Substitutions in a minibinder against the repressor ArsR

The binder covered a surface of ArsR, a DNA-binding transcriptional repressor from Methanosarcinaceae, formed by helices and the neighbouring strands and loops. The structures and binding effects described here may be plausible, but all were computed and none was measured.

Target sequence: MKIPEKLSKDIEVIGGIDKIIKKLPDENRMVRQSQIYDALSSPLRLKILNLLSIQPLCACVIQKITKTSPSKLSYHLSVLTENNLIEGNKEATWITYNLTELGQQYVLKKL

Starting binder sequence: MLSEEEFEEVAAEIFQELSNALYETIMLIRKAKRAGFSEEFVESLKRLKEKILEAIKELDKEEEQ

Folding the sequences together gives this model.
């Protein structure tokens, strides 16, 4: 493998490529983190997270505020729920959504 | 025959119940994965989730008429 001599020597000093590999985070953690970033890559989903940081809300109120169709909203709520960024609390016929601890980490600081 | 207002009230109720079912199905998928159920069983729950999303989409079409 052709690489600069200094880099090759520096790699040898730290115990070779195998040592570098052992310092990597677990592959499953990297996959999980990637999925969270995918879930956050939507302006509407970020807006939903920020709304829920202000007040827990049902889907109907979120729909009214975001002016999103029921089906589009349901999809986005499912993505956020599946990635454990939001959770529901069932009260009779309503589910009220709130942020999880994880979801709180990705709220924009603008309040 | 339902009035436009009565239709919209029924549609909102159906949407609420479909939304509840969608959430509960997502929770079932999570529970099944944590408990170590087969991929075949988990996939059957994921198909149910997708069918609920499809039903909500069809409900949107009904309200657009």
């Amino acid at each position: 493998m052709k690489i600069p001599e200094k880099l090759s020597k520096d790699i040898e000093v730290i115990g070779g490529i195998d040592k570098i590999i052992k310092k990597l985070p677990d592959e499953n953690r990297m996959v999980r983190q990637s999925q969270i970033y995918d879930a956050l890559s939507s302006p509407l989903r970020l807006k939903i997270l920020n709304l829920l940081s202000i007040q827990p809300l049902c889907a109907c109120v979120i729909q009214k505020i975001t002016k999103t169709s029921p089906s589009k909203l349901s999809y986005h709520l499912s993505v956020l729920t599946e990635n454990n960024l939001i959770e529901g609390n069932k009260e009779a016929t309503w589910i009220t959504y709130n942020l999880t601890e994880l979801g709180q980490q990705y709220v924009l600081k603008k309040l | 025959m339902l009035s436009e207002e009565e239709f919209e009230e029924v549609a909102a109720e159906i949407f609420q119940e479909l939304s509840n079912a969608l959430y509960e199905t997502i929770m079932l998928i999570r529970k099944a994965k944590r408990a170590g159920f087969s991929e075949e069983f988990v996939e059957s729950l994921k198909r149910l989730k997708e069918k609920i999303l499809e039903a909500i989409k069809e409900l949107d079409k009904e309200e657009e008429q």

The 65-residue binder presented two helices to this surface. Helix 1 reached from target Ala59 and Pro70 to the strand residues Gly88 and Tyr97, while helix 2 lay along the target helix running from Pro70 to Glu82. Each candidate was compared with the parent sequence, the best design up to that point. All substitutions were in the binder.

1. Tyr23 to Trp, in helix 1, was predicted to be damaging. The tyrosine had rested against target Thr81, Gly88, Ile95 and Tyr97 and hydrogen-bonded to the Gly88 backbone. With tryptophan, no reliable complex was modelled. The larger ring, lacking a hydroxyl, probably suited this site poorly, and the parent was kept.

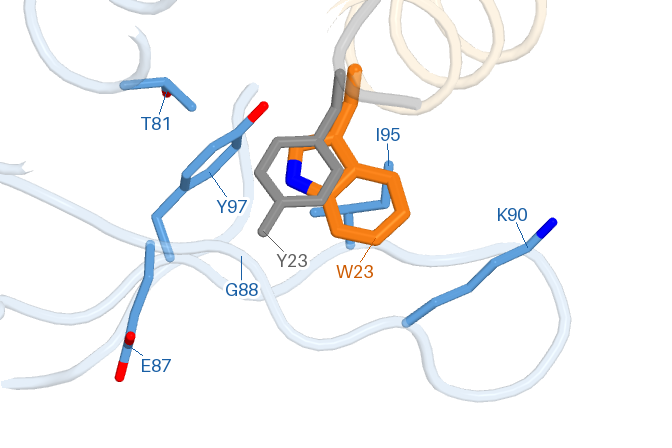
Binder Tyr23 to Trp beside target Thr81, Gly88, Ile95 and Tyr97, with the old side chain gray, the new one orange and target residues blue. Only one of the repeated predictions is pictured each time, with dashes for its possible hydrogen bonds; the text goes by what most predictions agree on, which may be fewer bonds.

2. Glu63 to Val, near the end of helix 2, was predicted to be tolerated. The glutamate had only grazed target Pro70, and valine made no lasting contact, so little seemed to be at stake. The parent was unchanged.

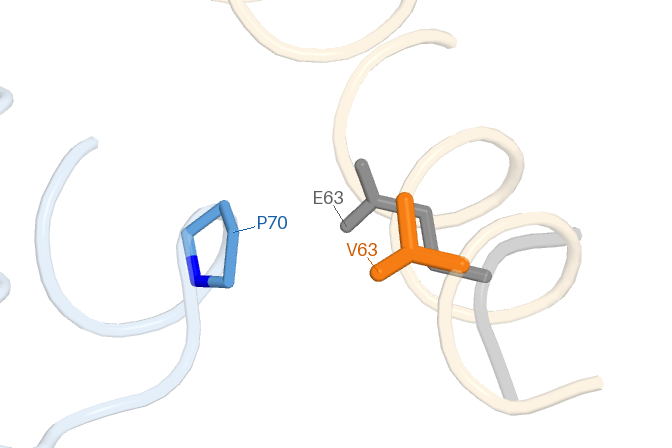
Binder Glu63 to Val near target Pro70.

3. With Leu53 to Phe, in helix 2, the candidate was predicted to bind better. Leucine had touched target Ser74, whereas phenylalanine spread across Ser71, Ser74 and Tyr75. The small serines presumably left room for a broad ring. Elsewhere, binder Phe15 gained target Leu73 and binder Gln16 bonded to the target Cys60 backbone, although binder Ile26 lost target Thr81. This candidate became the parent sequence.

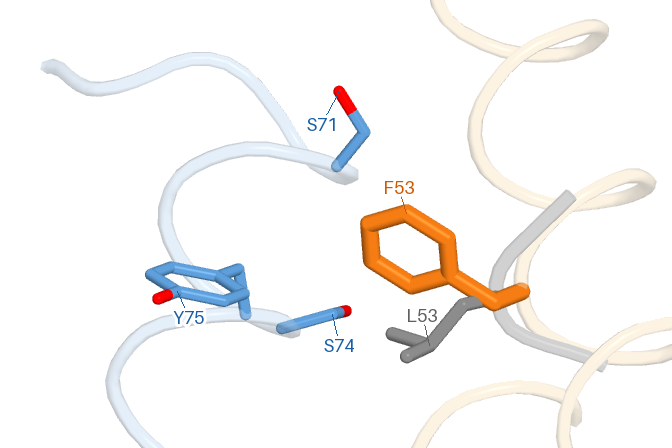
Binder Leu53 to Phe beside target Ser71, Ser74 and Tyr75.

4. Glu24 to Leu in helix 1, together with Asp60 to Leu in helix 2, came out far behind in the prediction. Glu24 had lain against target Ile95, and Asp60 had hydrogen-bonded to the side chain and backbone of target Ser71. Leucine side chains cannot form such bonds, which may explain why no dependable arrangement emerged, but either substitution could have been responsible. Both were dropped.

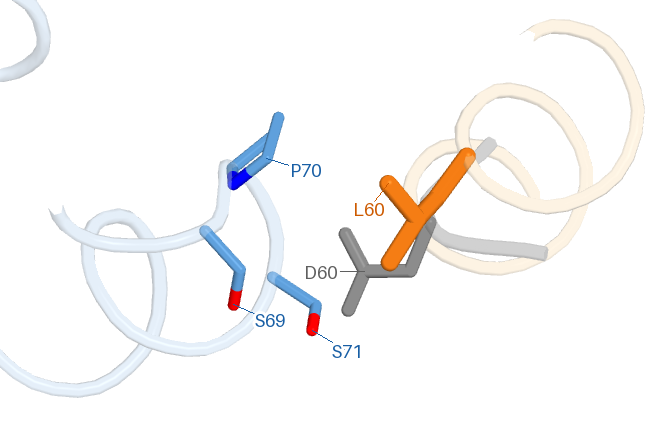
Binder Asp60 to Leu beside target Ser69, Pro70 and Ser71.

5. Gln16 to Glu and Tyr23 to Ala, both in helix 1, were together predicted to be severely damaging. Glu16 preserved the contact with target Trp94 and the bond to the Cys60 backbone, and also lay against Cys58. Ala23 only brushed target Ile95 and Tyr97, giving up Thr81, Glu87 and the bond to Gly88. The missing ring was the likelier cause, and the pair was discarded.

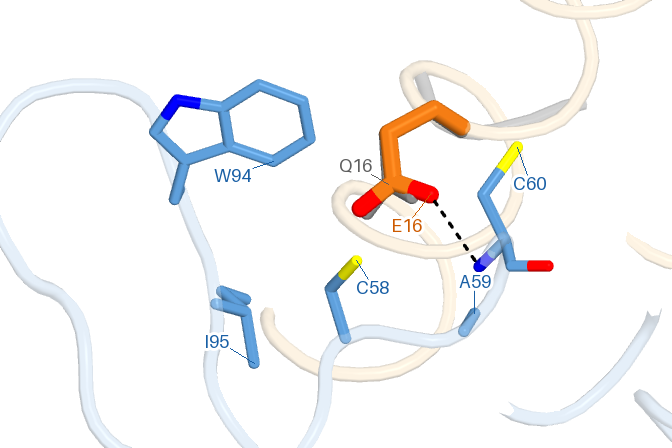
Binder Gln16 to Glu beside target Cys58, Cys60 and Trp94.

6. Asn20 to Asp in helix 1, with Asp60 to Ser in helix 2, was predicted to be advantageous. Residue 20 stayed against target Ile95 but moved its hydrogen bond from the Thr93 backbone to that of Ile95, where a carboxylate could accept a bond from the amide. Ser60 kept only the backbone bond to target Ser71. Binder Gln16 gained target Cys58 and a bond to the Ala59 backbone, and binder Glu24 met target Lys90. The substitutions were not tested separately, and both entered the parent sequence.

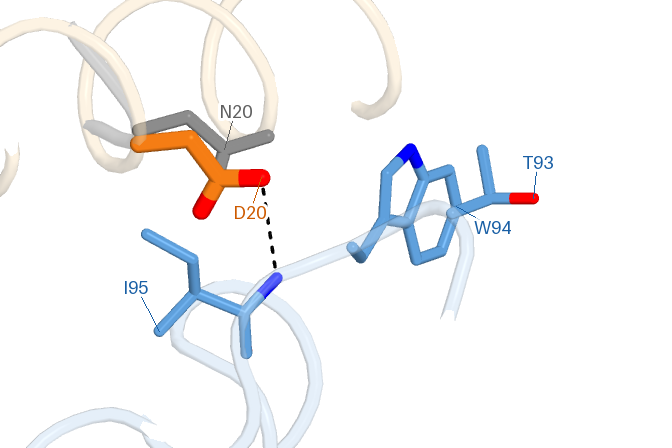
Binder Asn20 to Asp beside target Thr93, Trp94 and Ile95.

7. Glu43 to Asn, in helix 2, left predicted binding about the same. Neither side chain made sustained contact with the target, which probably made the lost charge unimportant. The parent was retained.

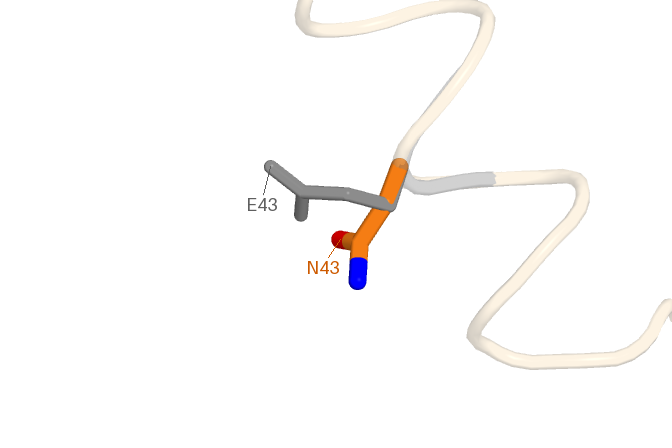
Binder Glu43 to Asn, with no target residue close enough to be drawn.

8. Ile56 to Asn, in helix 2, came out level in the prediction. Asparagine kept target Pro70 and Ser74 but lost Ser71. Meanwhile binder Leu22, Ile26 and Phe53 gained target Ser74, Thr81 and Ser78, respectively, perhaps in compensation. This partly polar patch apparently did not require a hydrophobic residue at 56, but the substitution was not adopted.

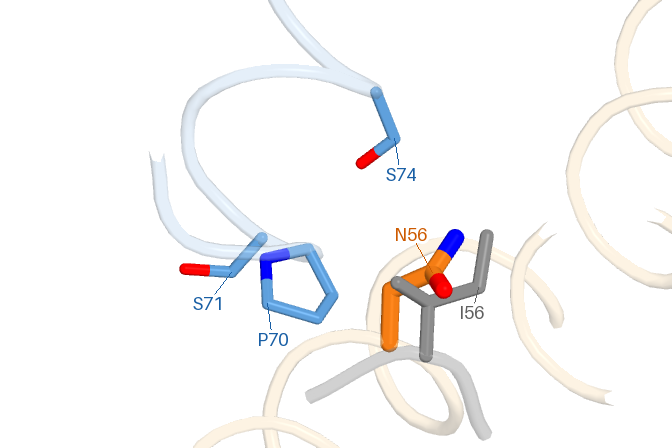
Binder Ile56 to Asn beside target Pro70, Ser71 and Ser74.

9. Glu63 to Gln was predicted to be neutral. The amide skimmed target Pro70 just as the carboxylate had, and binder Lys57 settled against target Ser71. The charge at 63 appeared dispensable, and the parent stood.

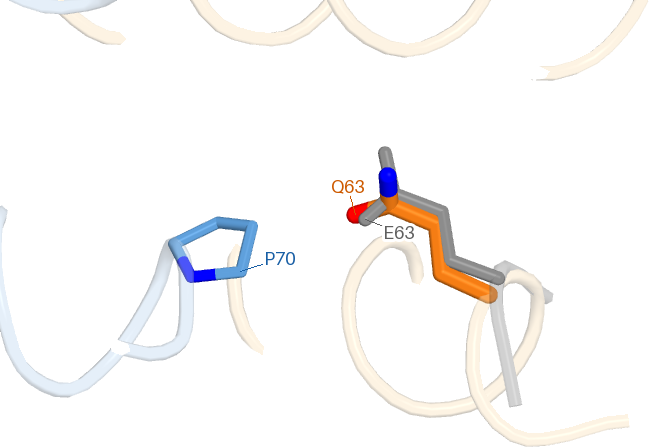
Binder Glu63 to Gln near target Pro70.

10. A candidate combining Tyr23 to Arg, Ile56 to Val and Glu63 to Lys was predicted to bind far worse. It gave no trustworthy complex, so new contacts could not be assigned. Since positions 56 and 63 had accepted other residues, suspicion fell on the flexible, charged arginine replacing the ring beside target Ile95 and Tyr97. None of the three was kept.

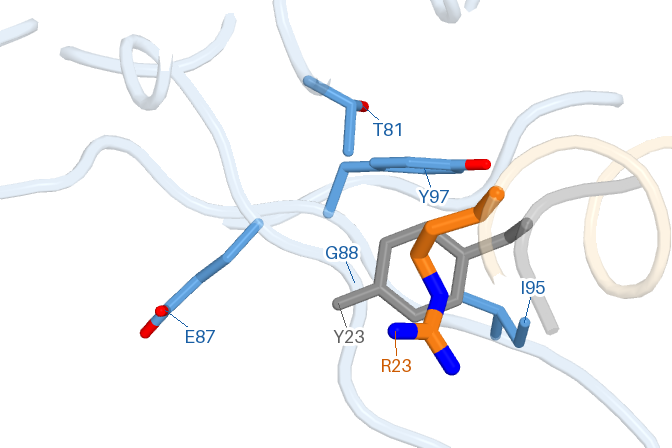
Binder Tyr23 to Arg beside target Thr81, Gly88, Ile95 and Tyr97.

11. Tyr23 to Ser, made alone, was predicted to be highly damaging. The binder could no longer be placed with any certainty. Serine has a hydroxyl but is probably too short to reach the target Gly88 backbone or cover the surface from Thr81 to Tyr97. The tyrosine stayed.

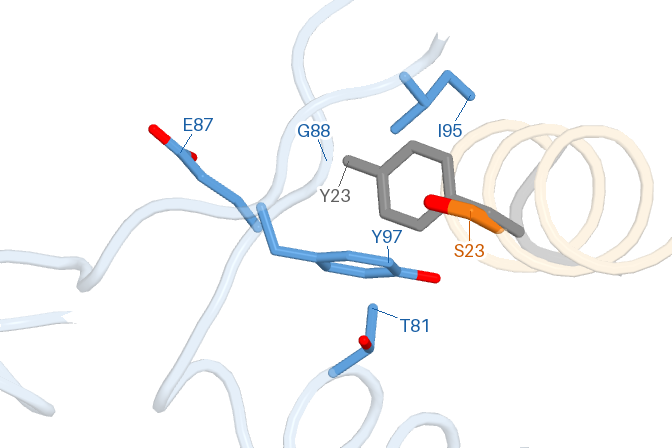
Binder Tyr23 to Ser beside target Thr81, Gly88, Ile95 and Tyr97.

12. Asp20 to Leu, Leu22 to Ser and Arg30 to Lys, all in helix 1, came out far behind in the prediction. Leu20 touched target Lys90 and Ile95 but lacked the backbone bond. Residue 22 remained marginal at target Ser74, and Lys30 kept the bond to the target Thr81 backbone while adding Glu82. Despite some gains elsewhere, binder Phe15 lost target Gln63 and Leu73, and binder Gln16 lost its bond to target Ala59. Removing the polar link at 20 may have loosened helix 1, though this was not isolated. The set was rejected.

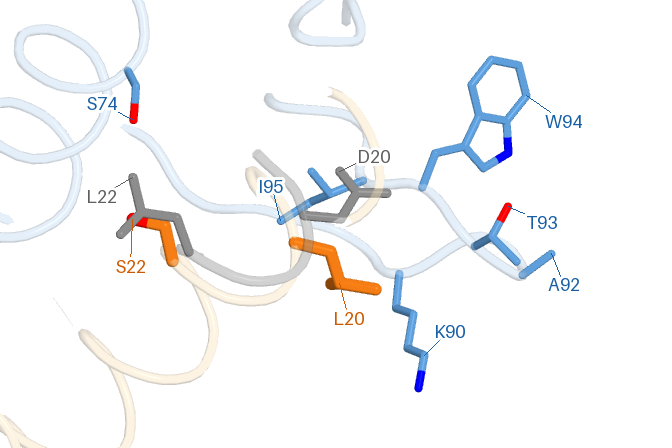
Binder Asp20 to Leu and Leu22 to Ser, with target Ser74, Lys90 and Ile95.

13. Phe15 to Tyr, Asp20 to Ala and Glu63 to Asp were jointly predicted to be very damaging. Phe15, in helix 1, had nestled among target Ala59, Cys60, Gln63, Pro70 and Leu73. Tyrosine kept only Pro70 of these, bonding to its backbone and to Ser74, as though the hydroxyl had drawn the ring out of place. Ala20 lost the bond to target Ile95, Asp63 made no stable contact, and binder Gln16 lost its bonds to the target backbone. The cause could not be pinned to one substitution, and the parent was kept.

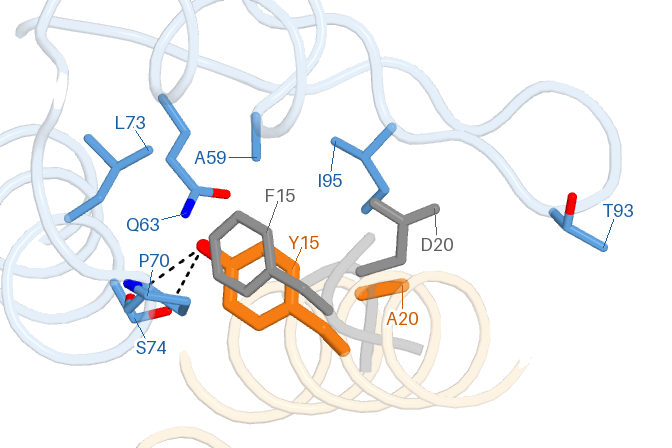
Binder Phe15 to Tyr and Asp20 to Ala, with target Ala59, Pro70, Ser74 and Ile95.

14. With Tyr23 to Asp, the binder was predicted to bind much worse. Again no credible complex was obtained. A short, charged side chain presumably could neither replace the ring against target Ile95 and Tyr97 nor reach Gly88. It was not carried forward.

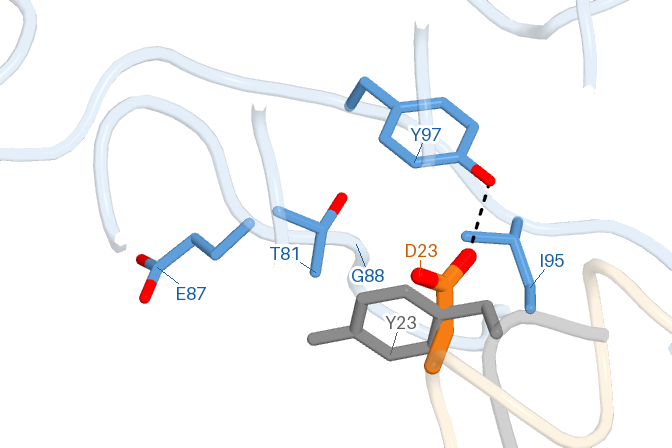
Binder Tyr23 to Asp beside target Thr81, Gly88, Ile95 and Tyr97.

15. Glu24 to Pro was predicted to be strongly damaging. Glutamate had formed a salt bridge with target Lys90 and touched Ile95, and proline did neither. Proline also lacks the amide hydrogen that a helix needs, so it may have distorted helix 1. Consistent with this, binder Phe15 lost target Leu73 and binder Gln16 lost its bond to target Ala59. Glu24 remained.

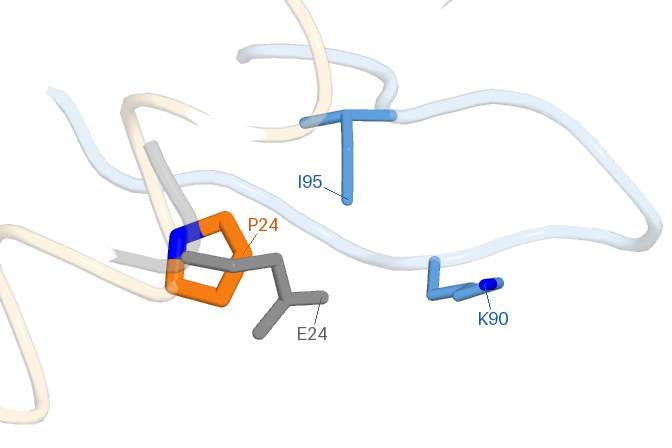
Binder Glu24 to Pro beside target Lys90 and Ile95.

16. Phe15 to Leu, paired with Glu63 to His, came out far behind in the prediction. Leucine retained only target Pro70 from the pocket that phenylalanine had filled, and His63 held no contact. Binder Gln16 again lost its bonds to the target Ala59 and Cys60 backbone. Given the earlier tolerance at 63, the smaller residue at 15 was the probable cause. Neither was adopted.

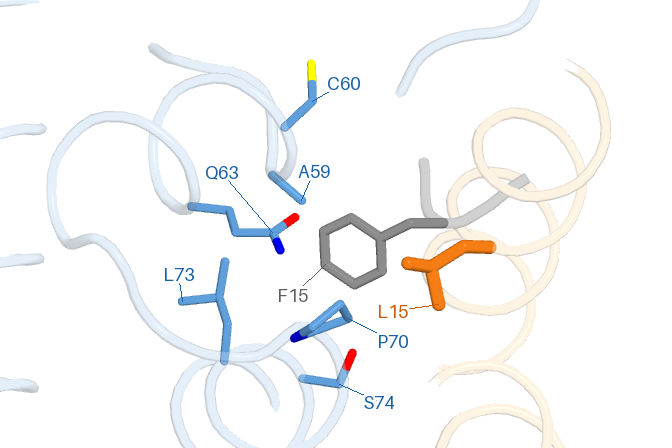
Binder Phe15 to Leu beside target Ala59, Cys60, Gln63, Pro70 and Leu73.

17. Ile26 to Met in helix 1, with Leu48 to Lys and Lys57 to Glu in helix 2, was predicted to bind better. Methionine, longer and more flexible, added target Thr81 to the existing contacts with Ser78 and Glu82. Glu57 rested on target Ser71, which lysine had scarcely reached, while residue 48 stayed out of contact. Binder Ser60 gained a bond to the target Ser71 side chain, and binder Glu63 closed on target Pro70. Binder Glu24 lost its close fit against target Lys90 but kept the salt bridge. No single substitution could be credited, and all three were carried forward.

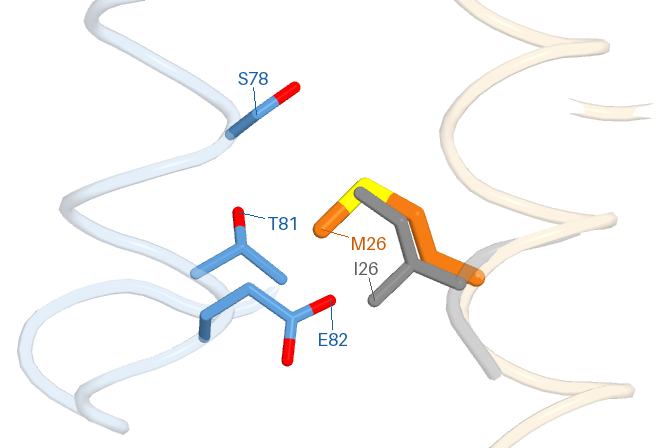
Binder Ile26 to Met beside target Ser78, Thr81 and Glu82.

Candidate 17 was the best design overall. It differed from the start by Asp20, Met26, Lys48, Phe53, Glu57 and Ser60, had a confidently modelled interface, and was predicted to bind far better.

Final binder sequence: MLSEEEFEEVAAEIFQELSDALYETMMLIRKAKRAGFSEEFVESLKRKKEKIFEAIEELSKEEEQ

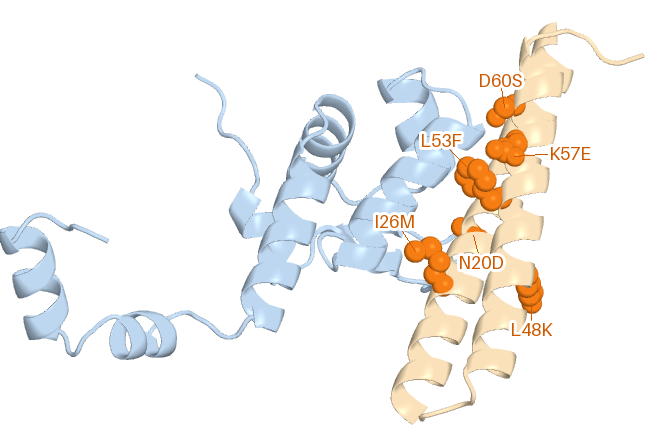
The final complex, with the target pale blue, the binder pale orange and side chains that differ from the start shown as orange spheres.

Against this target, the predictions favored three aromatic residues in the binder. Tyr23 covered target Thr81, Ile95 and Tyr97 and bonded to Gly88, and every candidate replacing it fell behind. Phe15 filled the pocket between target Ala59 and Leu73, and Phe53 spanned target Ser71, Ser74 and Tyr75.

Around these, the favored design used polar side chains to engage the target backbone: Gln16 to Ala59 and Cys60, Asp20 to Ile95, Arg30 to Thr81, and Ser60 to Ser71. Binder Glu24 and Lys49 complemented the charges of target Lys90 and Glu82, and a flexible Met26 lay across target Ser78, Thr81 and Glu82. Binder positions 43, 56 and 63 tolerated the single substitutions tried. The predictions argued against replacing Tyr23 or placing proline at 24 and, less firmly because these changes came in combinations, against altering Phe15 or putting nonpolar residues at 20 and 60.